Recognition of a Rotaria F-box protein by a minibinder

The target is an F-box domain-containing protein from Rotaria, and the sequence used may represent just one domain. The site lies mainly near its amino terminus, where short helices and adjoining loops present hydrophobic side chains bordered by polar groups.

Target sequence: MENSYFQLNDLPDEILMIILKNMTNVTVLFSLMGVNKRLNKIVHDGTFTSYLTFLVCSSDSSVHPYCDSIIDRFCLQILPSIHHKIQWLNLEASSMKRILFATDYPNLSGLGLYNVDDKTVKYVFNEEREGQCHVYSYPYTMQHYHGITNNFSGGLFEYVYEVSLFDELPLEHEFFLRISQSFPFMTRLSLTNNKPQNDKLCRRLNDNDHNLSVIKYLHLSELILYNAHDDYIEQFLVDTKTHLQNDIYLSIKYESLERVTHNFNRNTTRINCAKLSCIYFVRKPEFLPNLSNYFPHAEIC

Starting minibinder, 83 residues: SYSVEVVYYDDGTLTLKISSSDYPDISLVVDAIYDEDGNIVPKISLDFYDEDGNLVKRSPSFNELDEEDDEKLKELLEDLASQ

Backbone model:
């Protein structure tokens, strides 16, 4: 039976980096930290220590914790040794408190929360260390947006500039309003969600859509939507839902933008699309139509 | 240039295939699977292809390569490291 660590030592550092960059950072650190001097030095690199995600996302989009033995070793050994390097944590509710209280995180700039219920959110925000948690995603248990969404808006996070949202449940207009209010200095927003919004039927049949607050993002300059359902692209581009203040770098799929703008003719998206200074198309088509009439200020990247 | 194909499994394991267009007769295959102690550990193997792109053989380790296949591996590793 082969010794896999021995085979890894036969590879040049450059090839080890290719392999390890395609493994989750938690797996890399848990499996290879302390194995030998060479591997230990490699895995201490910021590539593997800056972003830590303490959850597993299944193919059915459900989010699961790592087992307790993995979390225990991280809390007792690994996290204290690298805490100064950690800039971002993605946490699952069952292990979130243990990880947040395992050490201090002096350079933490962002936080993703998953499967978080209302009680856990209130507990985290009521601790004296609340200022270290800057980013929220709404988990499955918060899909009842009437009560849970309102309760989740317990903080103001003036030092968070980058927000990355990942949720497997629909995110409604009120969620984005709460994000804008909680992160007033946010400059970069990334959203991954493949579920349609629930409230769009009410908008077609009810004048309440005319009364929704238009969300303003005062400092937003980068918007990453290539993994977002069309409803979320509409959430940011339709002028009755959002008013973009600044020049925006947009990363998006061409087909998604084409659909949401109704083949670049839709009037209600025109104002916000005029704010786009750069559009990066993921999987860019070989031939693009002339888009300058609809996107007068945008460079196509 | 090189490419990486990856498959992630629900249990946290994964499979990688690393290929170079300059050396299409060999690919590096990595299976990151659980060992007996519960660690996810990368296990490395090699896939060899003929001129038509058909898989000819799979080698489970570097240790059992004949001289020709060892040279193919050396060339692949040097190419990948140079990029």
């Amino acid at each position: 039976m082969e010794n896999s660590y021995f085979q890894l030592n036969d590879l040049p550092d450059e090839i080890l980096m290719i392999i390890l960059k395609n493994m989750t950072n938690v797996t890399v650190l848990f499996s290879l930290m302390g194995v030998n001097k060479r591997l230990n030095k490699i895995v201490h690199d910021g590539t593997f220590t800056s972003y830590l995600t303490f959850l597993v996302c299944s193919s059915d989009s459900s989010v699961h914790p790592y087992c307790d033995s993995i979390i225990d070793r991280f809390c007792l050994q690994i996290l204290p040794s690298i805490h100064h390097k950690i800039q971002w944590l993605n946490l699952e509710a069952s292990s979130m408190k243990r990880i947040l209280f395992a050490t201090d995180y002096p350079n933490l700039s962002g936080l993703g929360l998953y499967n978080v219920d209302d009680k856990t959110v209130k507990y985290v925000f009521n601790e004296e260390r609340e200022g270290q948690c800057h980013v929220y995603s709404y988990p499955y248990t918060m899909q009842h947006y009437h009560g849970i969404t309102n309760n989740f808006s317990g903080g103001l996070f003036e030092y968070v500039y980058e927000v990355s949202l990942f949720d497997e449940l629909p995110l409604e207009h009120e969620f984005f309003l709460r994000i804008s209010q909680s992160f007033p200095f946010m400059t970069r927003l990334s959203l991954t969600n493949n579920k349609p919004q629930n409230d769009k039927l009410c908008r077609r049949l009810n004048d309440n859509d005319h009364n929704l607050s238009v969300i303003k993002y005062l400092h937003l300059s980068e918007l990453i939507l290539y993994n977002a359902h069309d409803d979320y692209i509409e959430q940011f581009l339709v002028d009755t839902k959002t008013h973009l203040q600044n020049d925006i770098y947009l990363s998006i799929k061409y087909e998604s933008l084409e659909r949401v703008t109704h083949n670049f003719n839709r009037n209600t998206t025109r104002i916000n699309c005029a704010k786009l200074s750069c559009i990066y198309f993921v999987r860019k088509p070989e031939f693009l139509p002339n888009l300058s009439n609809y996107f007068p200020h945008a460079e196509i990247c | 240039s090189y490419s990486v194909e990856v498959v992630y499994y629900d249990d946290g394991t994964l499979t990688l295939k690393i290929s170079s267009s300059d050396y299409p007769d060999i690919s590096l295959v990595v299976d990151a699977i659980y060992d007996e102690d519960g660690n996810i550990v990368p296990k490395i193997s090699l896939d060899f292809y003929d001129e038509d792109g058909n898989l000819v053989k799979r080698s489970p380790s570097f240790n059992e390569l004949d001289e020709e296949d060892d040279e193919k591996l050396k060339e692949l590793l040097e190419d990948l490291a140079s990029q």

At the start, the binder's strands and helix cover target Leu8, Leu11, Ile15, Ile18, Ile19 and Met23, while a binder loop reaches target Ser58 and Ser59. Each round makes one or more changes to the best design so far, the incumbent, and is compared with it. Nothing is measured in a laboratory: the structures are predictions, and each effect is computed from the modelled interface.

1. L14F is expected to hurt. On the binder's second strand, phenylalanine rests against target Met23 just as leucine does, but the backbone of binder Ile44 loses its hydrogen bond to target Gln7. The larger ring finds no new partner and may disturb the fit elsewhere. The starting design remains the incumbent.

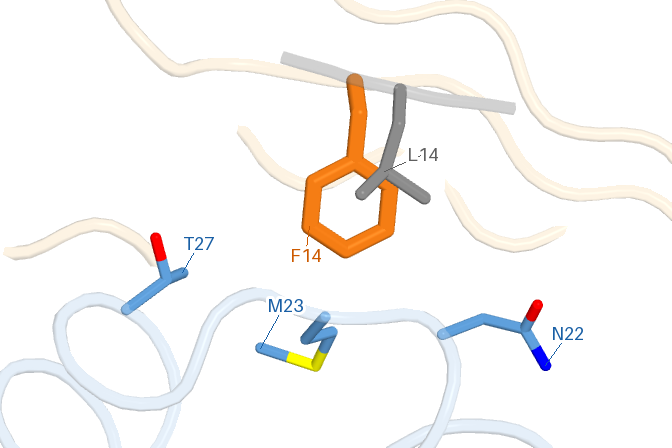
L14F, with the old side chain in gray, the new one in orange, and target Asn22, Met23 and Thr27 in blue. Each close-up shows one of several predicted models, with close polar atoms joined by dashes; the text counts only contacts that most of the models share.

2. I18F is strongly disfavored by the calculation. Binder Ile18, also on the second strand, lies against the target's own Ile18. With phenylalanine there, the binder cannot be placed with confidence, so no new contacts can be described. A rigid ring may be too bulky against this target helix, and isoleucine stays.

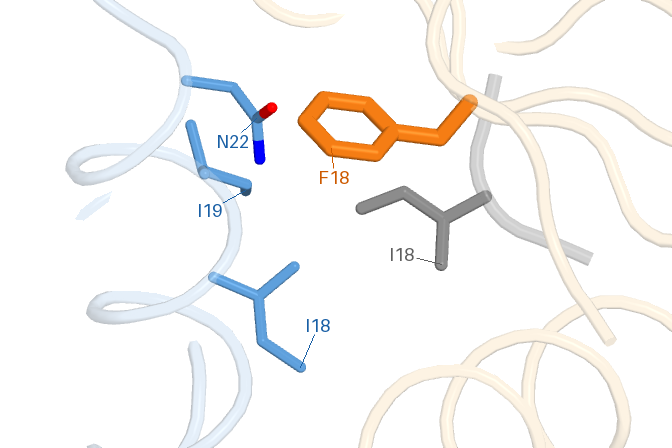
I18F beside target Ile18, Ile19 and Asn22.

3. P42L is predicted to stabilize the complex. On the fourth strand, proline touches target Leu8 and makes a backbone hydrogen bond to target Ser4, whereas leucine reaches target Met23, Ser31 and Leu32. Binder Val30 also gains target Met23, and binder Ile40 gains target Ile70 while losing its backbone bond to target Ser31. Filling a largely hydrophobic patch with a longer aliphatic side chain probably outweighs the losses. This variant becomes the incumbent.

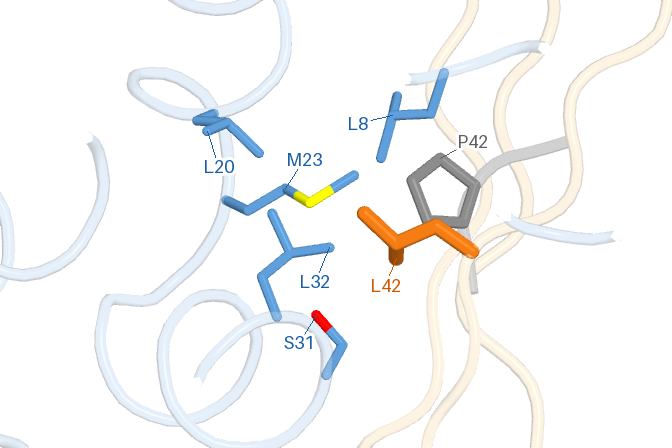
P42L among target Leu8, Leu20, Met23, Ser31 and Leu32.

4. D10Q/L28F is disfavored by the calculation. In its binder loop, Asp10 contacts target Ser58 and hydrogen-bonds to the backbone of target Ser59; glutamine lies against target His64 instead. On the third strand, Leu28 only grazes target Ile15 and Ile19, while phenylalanine meets target Leu11. Binder Phe62 also loses a backbone bond to target Gln7. The lost hydrogen bonds may cost more than the new packing returns, but the two changes cannot be separated. Neither is kept.

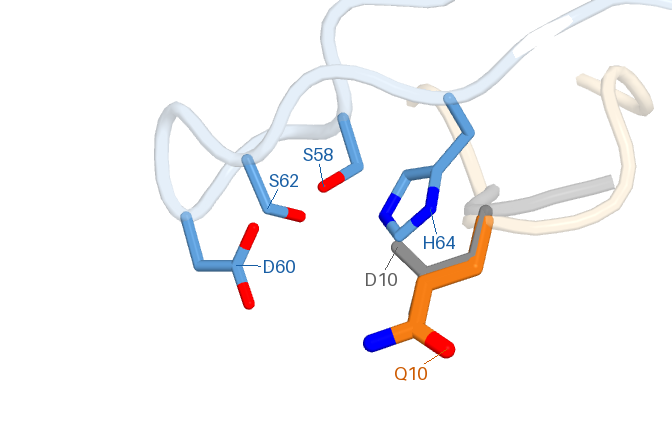
D10Q near target Ser58, Asp60, Ser62 and His64, with the old binder laid onto the new pose.

5. L28Q/F62W is predicted to destabilize the complex greatly. The first change puts a polar amide near hydrophobic target Ile15 and Ile19. The second enlarges a binder loop residue that touches target Gln7 and Leu11 and bonds to the former through its backbone. No reliable arrangement emerges, so buried polarity and crowding remain only possible explanations. The incumbent stands.

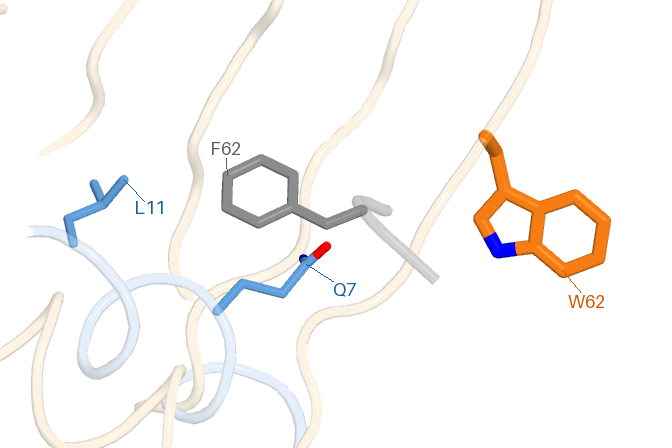
F62W near target Gln7 and Leu11, with the variant laid onto the earlier design's pose.

6. P60E is expected to help. The proline in this binder loop scarcely reaches target Gln7, but glutamate forms a backbone-to-backbone hydrogen bond with target Phe6. Binder Ile44 and Leu46 now also contact that phenylalanine, although binder Tyr8 loses its bond to target Asn22 and binder Phe62 leaves target Gln7. Proline lacks an amide hydrogen and restricts the chain, so the benefit may come from freeing the backbone more than from adding charge. The change is carried forward alongside P42L.

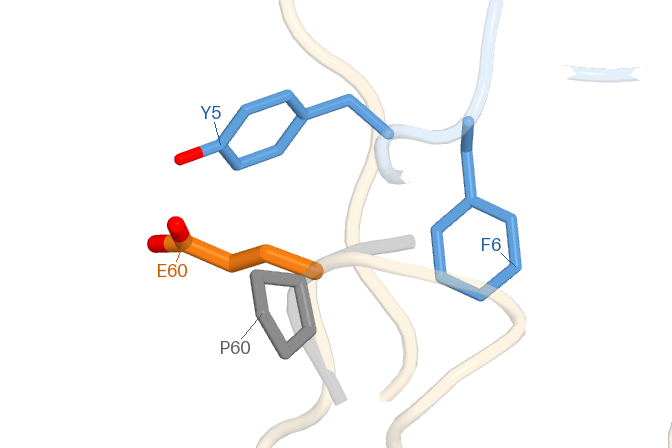
P60E beside target Tyr5 and Phe6.

7. I18V/V41T is predicted to make little difference. On the second strand, valine preserves the contact with target Ile18, suggesting that a smaller branched side chain fits where the ring of round 2 may not. On the fourth strand, threonine brushes target Ser31 as lightly as valine does. A few contacts shift elsewhere without net benefit, and the incumbent is retained.

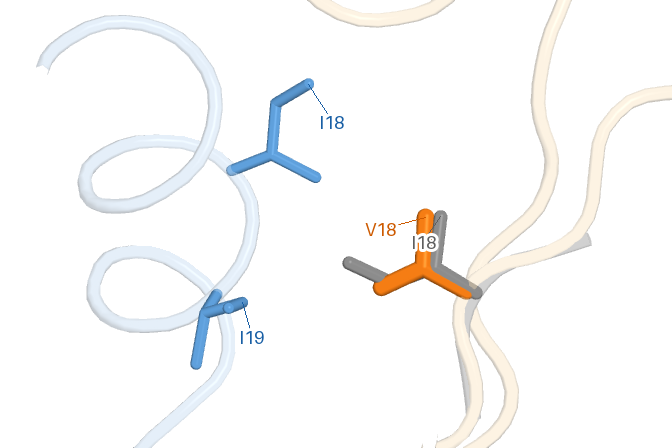
I18V beside target Ile18 and Ile19, with the old binder superimposed on the new pose.

8. L14F, now made in the design carrying P42L/P60E, is disfavored by the calculation. Either side chain contacts target Met23, but with the ring present, binder Leu16 and Val30 lose that methionine and binder Tyr8 loses its packing against target Thr24. A new contact between binder Ile40 and target Thr27 does not compensate. As in round 1, extra bulk seems to unsettle other contacts, and leucine stays.

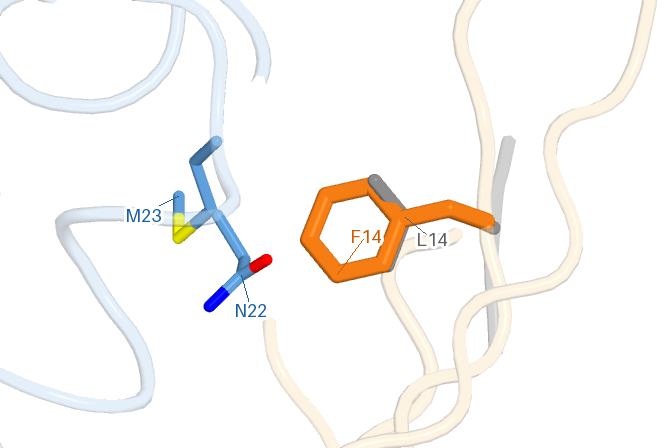
L14F near target Asn22 and Met23, with the old binder laid onto the new pose.

9. I40Y/I44M is about neutral in the calculation. Both positions lie on the fourth strand. Tyrosine keeps the contacts of binder Ile40 with target Phe30 and Ser31 and exchanges target Ile70 for Thr27. Methionine keeps those of binder Ile44 with target Phe6 and Leu11 but gives up target Gln7 and Leu8. These surfaces appear to accept other sizable, largely nonpolar side chains, although opposing effects could be cancelling. Neither change is adopted.

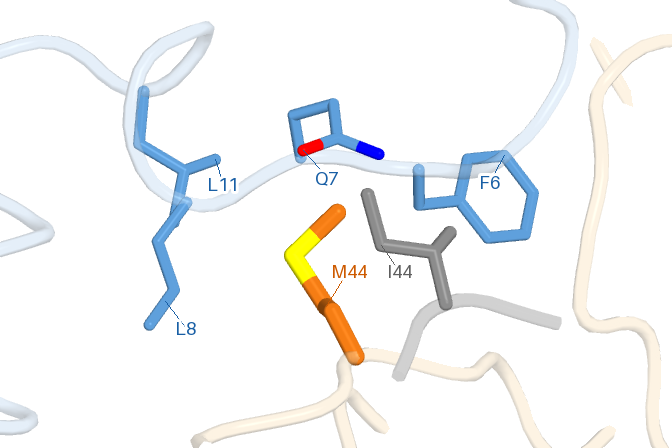
I44M among target Phe6, Gln7, Leu8 and Leu11.

10. Y8F/L73Y is favored by the calculation. On the first strand, Tyr8 touches target Thr24 and hydrogen-bonds to its backbone; phenylalanine, lacking the hydroxyl, settles against target Leu169 instead. In the binder helix, Leu73 hardly reaches target Phe6, whereas tyrosine packs against it. Binder Ile40 gains target Thr27 and binder Ala81 gains target Ile15, while some contacts with target Ser4 and Leu11 disappear. Better nonpolar packing by either ring could explain the gain, so neither earns sole credit. Both enter the incumbent.

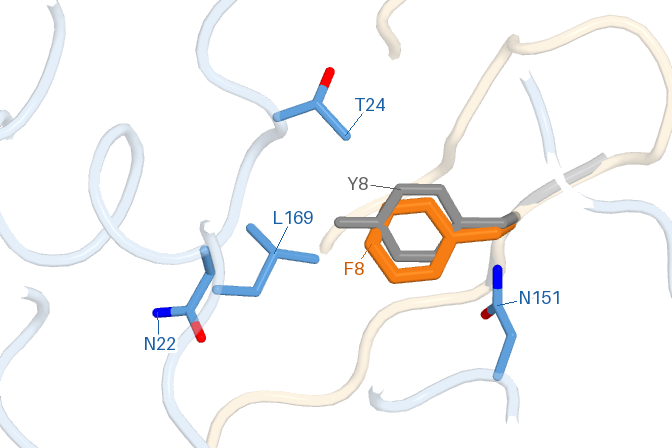
Y8F with target Asn22, Thr24, Asn151 and Leu169, the old binder overlaid on the new pose.

11. F62Y is predicted to destabilize the complex. Binder Phe62 now lies against target Phe6 and shares a backbone-to-backbone hydrogen bond with target Ser4. Tyrosine makes no lasting contact with the target, and the binder sits differently. The added hydroxyl may be hard to accommodate in this nonpolar setting, though the altered pose makes a local explanation uncertain. Phenylalanine is retained.

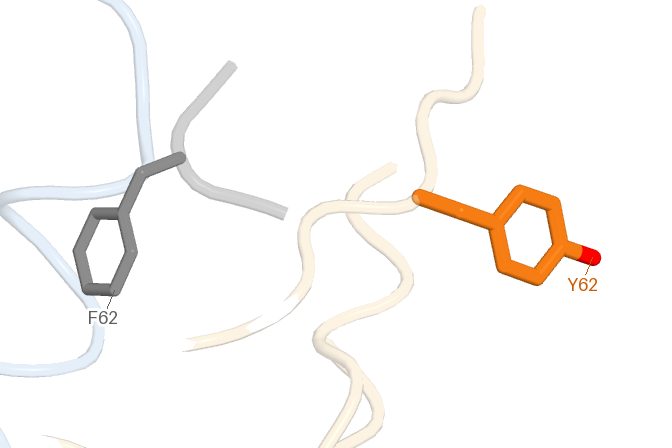
F62Y, with the old binder laid onto the new pose and no target residue close enough to be drawn.

12. D11L/L42I leaves predicted stability about the same. Binder Asp11, in a loop, only skims target Val56, while leucine contacts target Ser58 and His64 and bonds backbone to backbone with target Cys57. At binder position 42, isoleucine keeps target Leu8, Met23 and Ser31 but loses Leu32. The contacts do not show why the added loop interactions bring no net gain. The incumbent is unchanged.

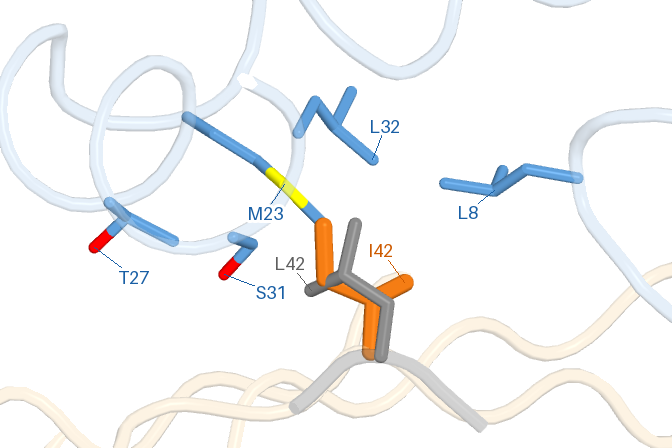
L42I among target Leu8, Met23, Thr27, Ser31 and Leu32.

13. D10E/S61T is expected to hurt considerably. The binder shifts, and its position 10 leaves target Ser58 and Ser59 for a backbone-to-backbone bond with target Glu2. In another binder loop, Ser61 touches target Ser4 and Tyr5, but threonine finds no consistent partner. The fourth strand also loses contacts with target Leu8, Thr27 and Phe30. Together with round 4, this suggests that short aspartate suits position 10, though neither round isolates it. Both changes are discarded.

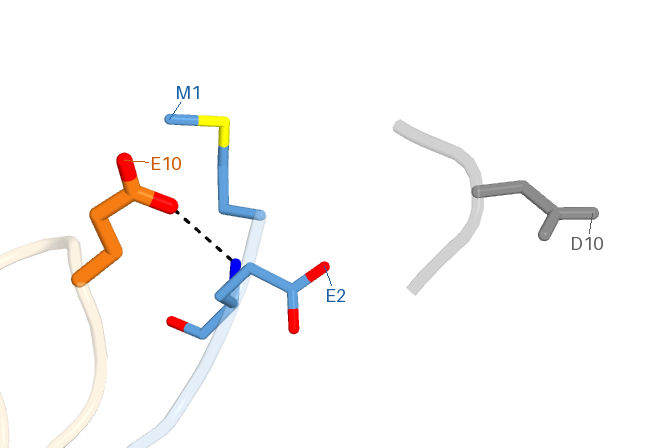
D10E near target Met1 and Glu2, with the old binder superimposed on the new pose.

14. S59D is heavily disfavored by the calculation. Binder Ser59, on the fifth strand, makes only glancing contact with target Phe6, yet the aspartate variant yields no trustworthy placement. So slight a contact does not explain so large an effect, although a charge beside the hydrophobic cluster around target Phe6 could be costly. Serine stays.

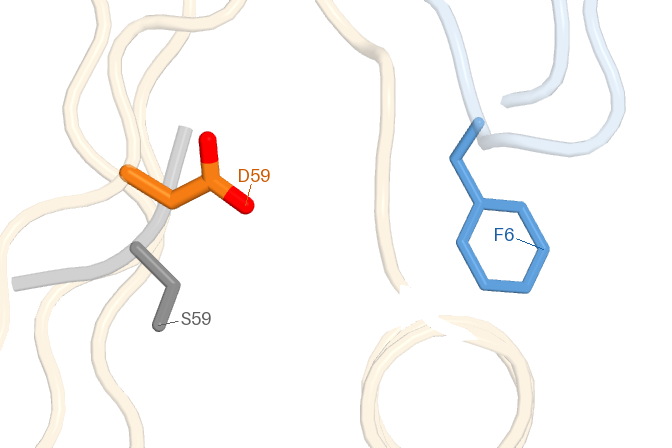
S59D beside target Phe6.

The best design overall is the incumbent from round 10. It carries Y8F/P42L/P60E/L73Y, has a confidently predicted interface, and is strongly favored by the calculation over the starting design.

Final sequence: SYSVEVVFYDDGTLTLKISSSDYPDISLVVDAIYDEDGNIVLKISLDFYDEDGNLVKRSESFNELDEEDDEKYKELLEDLASQ

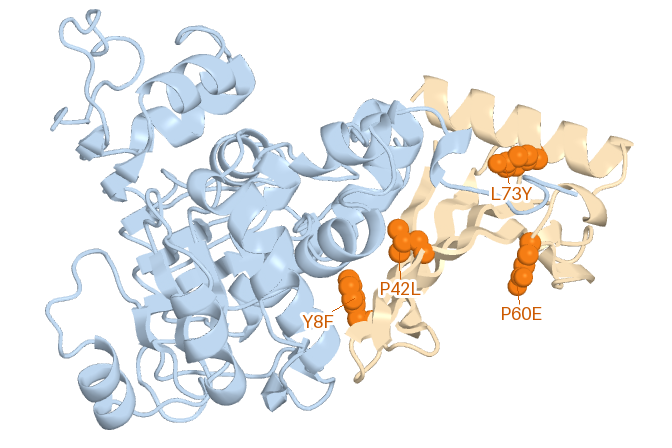
The whole final complex, with the target in pale blue, the binder in pale orange, and the side chains of Y8F/P42L/P60E/L73Y as orange spheres.

For this target, the predictions favor an aliphatic core. Binder Leu14, Leu16, Ile18 and Val30 cover target Ile18, Ile19 and Met23, while binder Leu77, Leu80 and Ala81 cover target Ile15. On the fourth strand, leucine is preferred to proline at position 42, flanked by sizable hydrophobic residues at 40 and 44. Valine at binder position 18 and isoleucine at 42 appear tolerable, each within a pair of changes.

The predictions also favor enclosing target Phe6, with binder Ile44, Leu46, Phe62, Leu65 and Tyr73 packed around it and the backbone of binder Glu60 hydrogen-bonded to it. Elsewhere, binder Phe8, introduced together with Tyr73, meets target Leu169, and binder Asp10 supplies a short polar link to target Ser59. On the binder, the calculation argues against phenylalanine at 14 or 18, tyrosine at 62 and aspartate at 59. Longer side chains at 10, phenylalanine or glutamine at 28, threonine at 61 and tryptophan at 62 also merit caution, though they are disfavored only as members of pairs.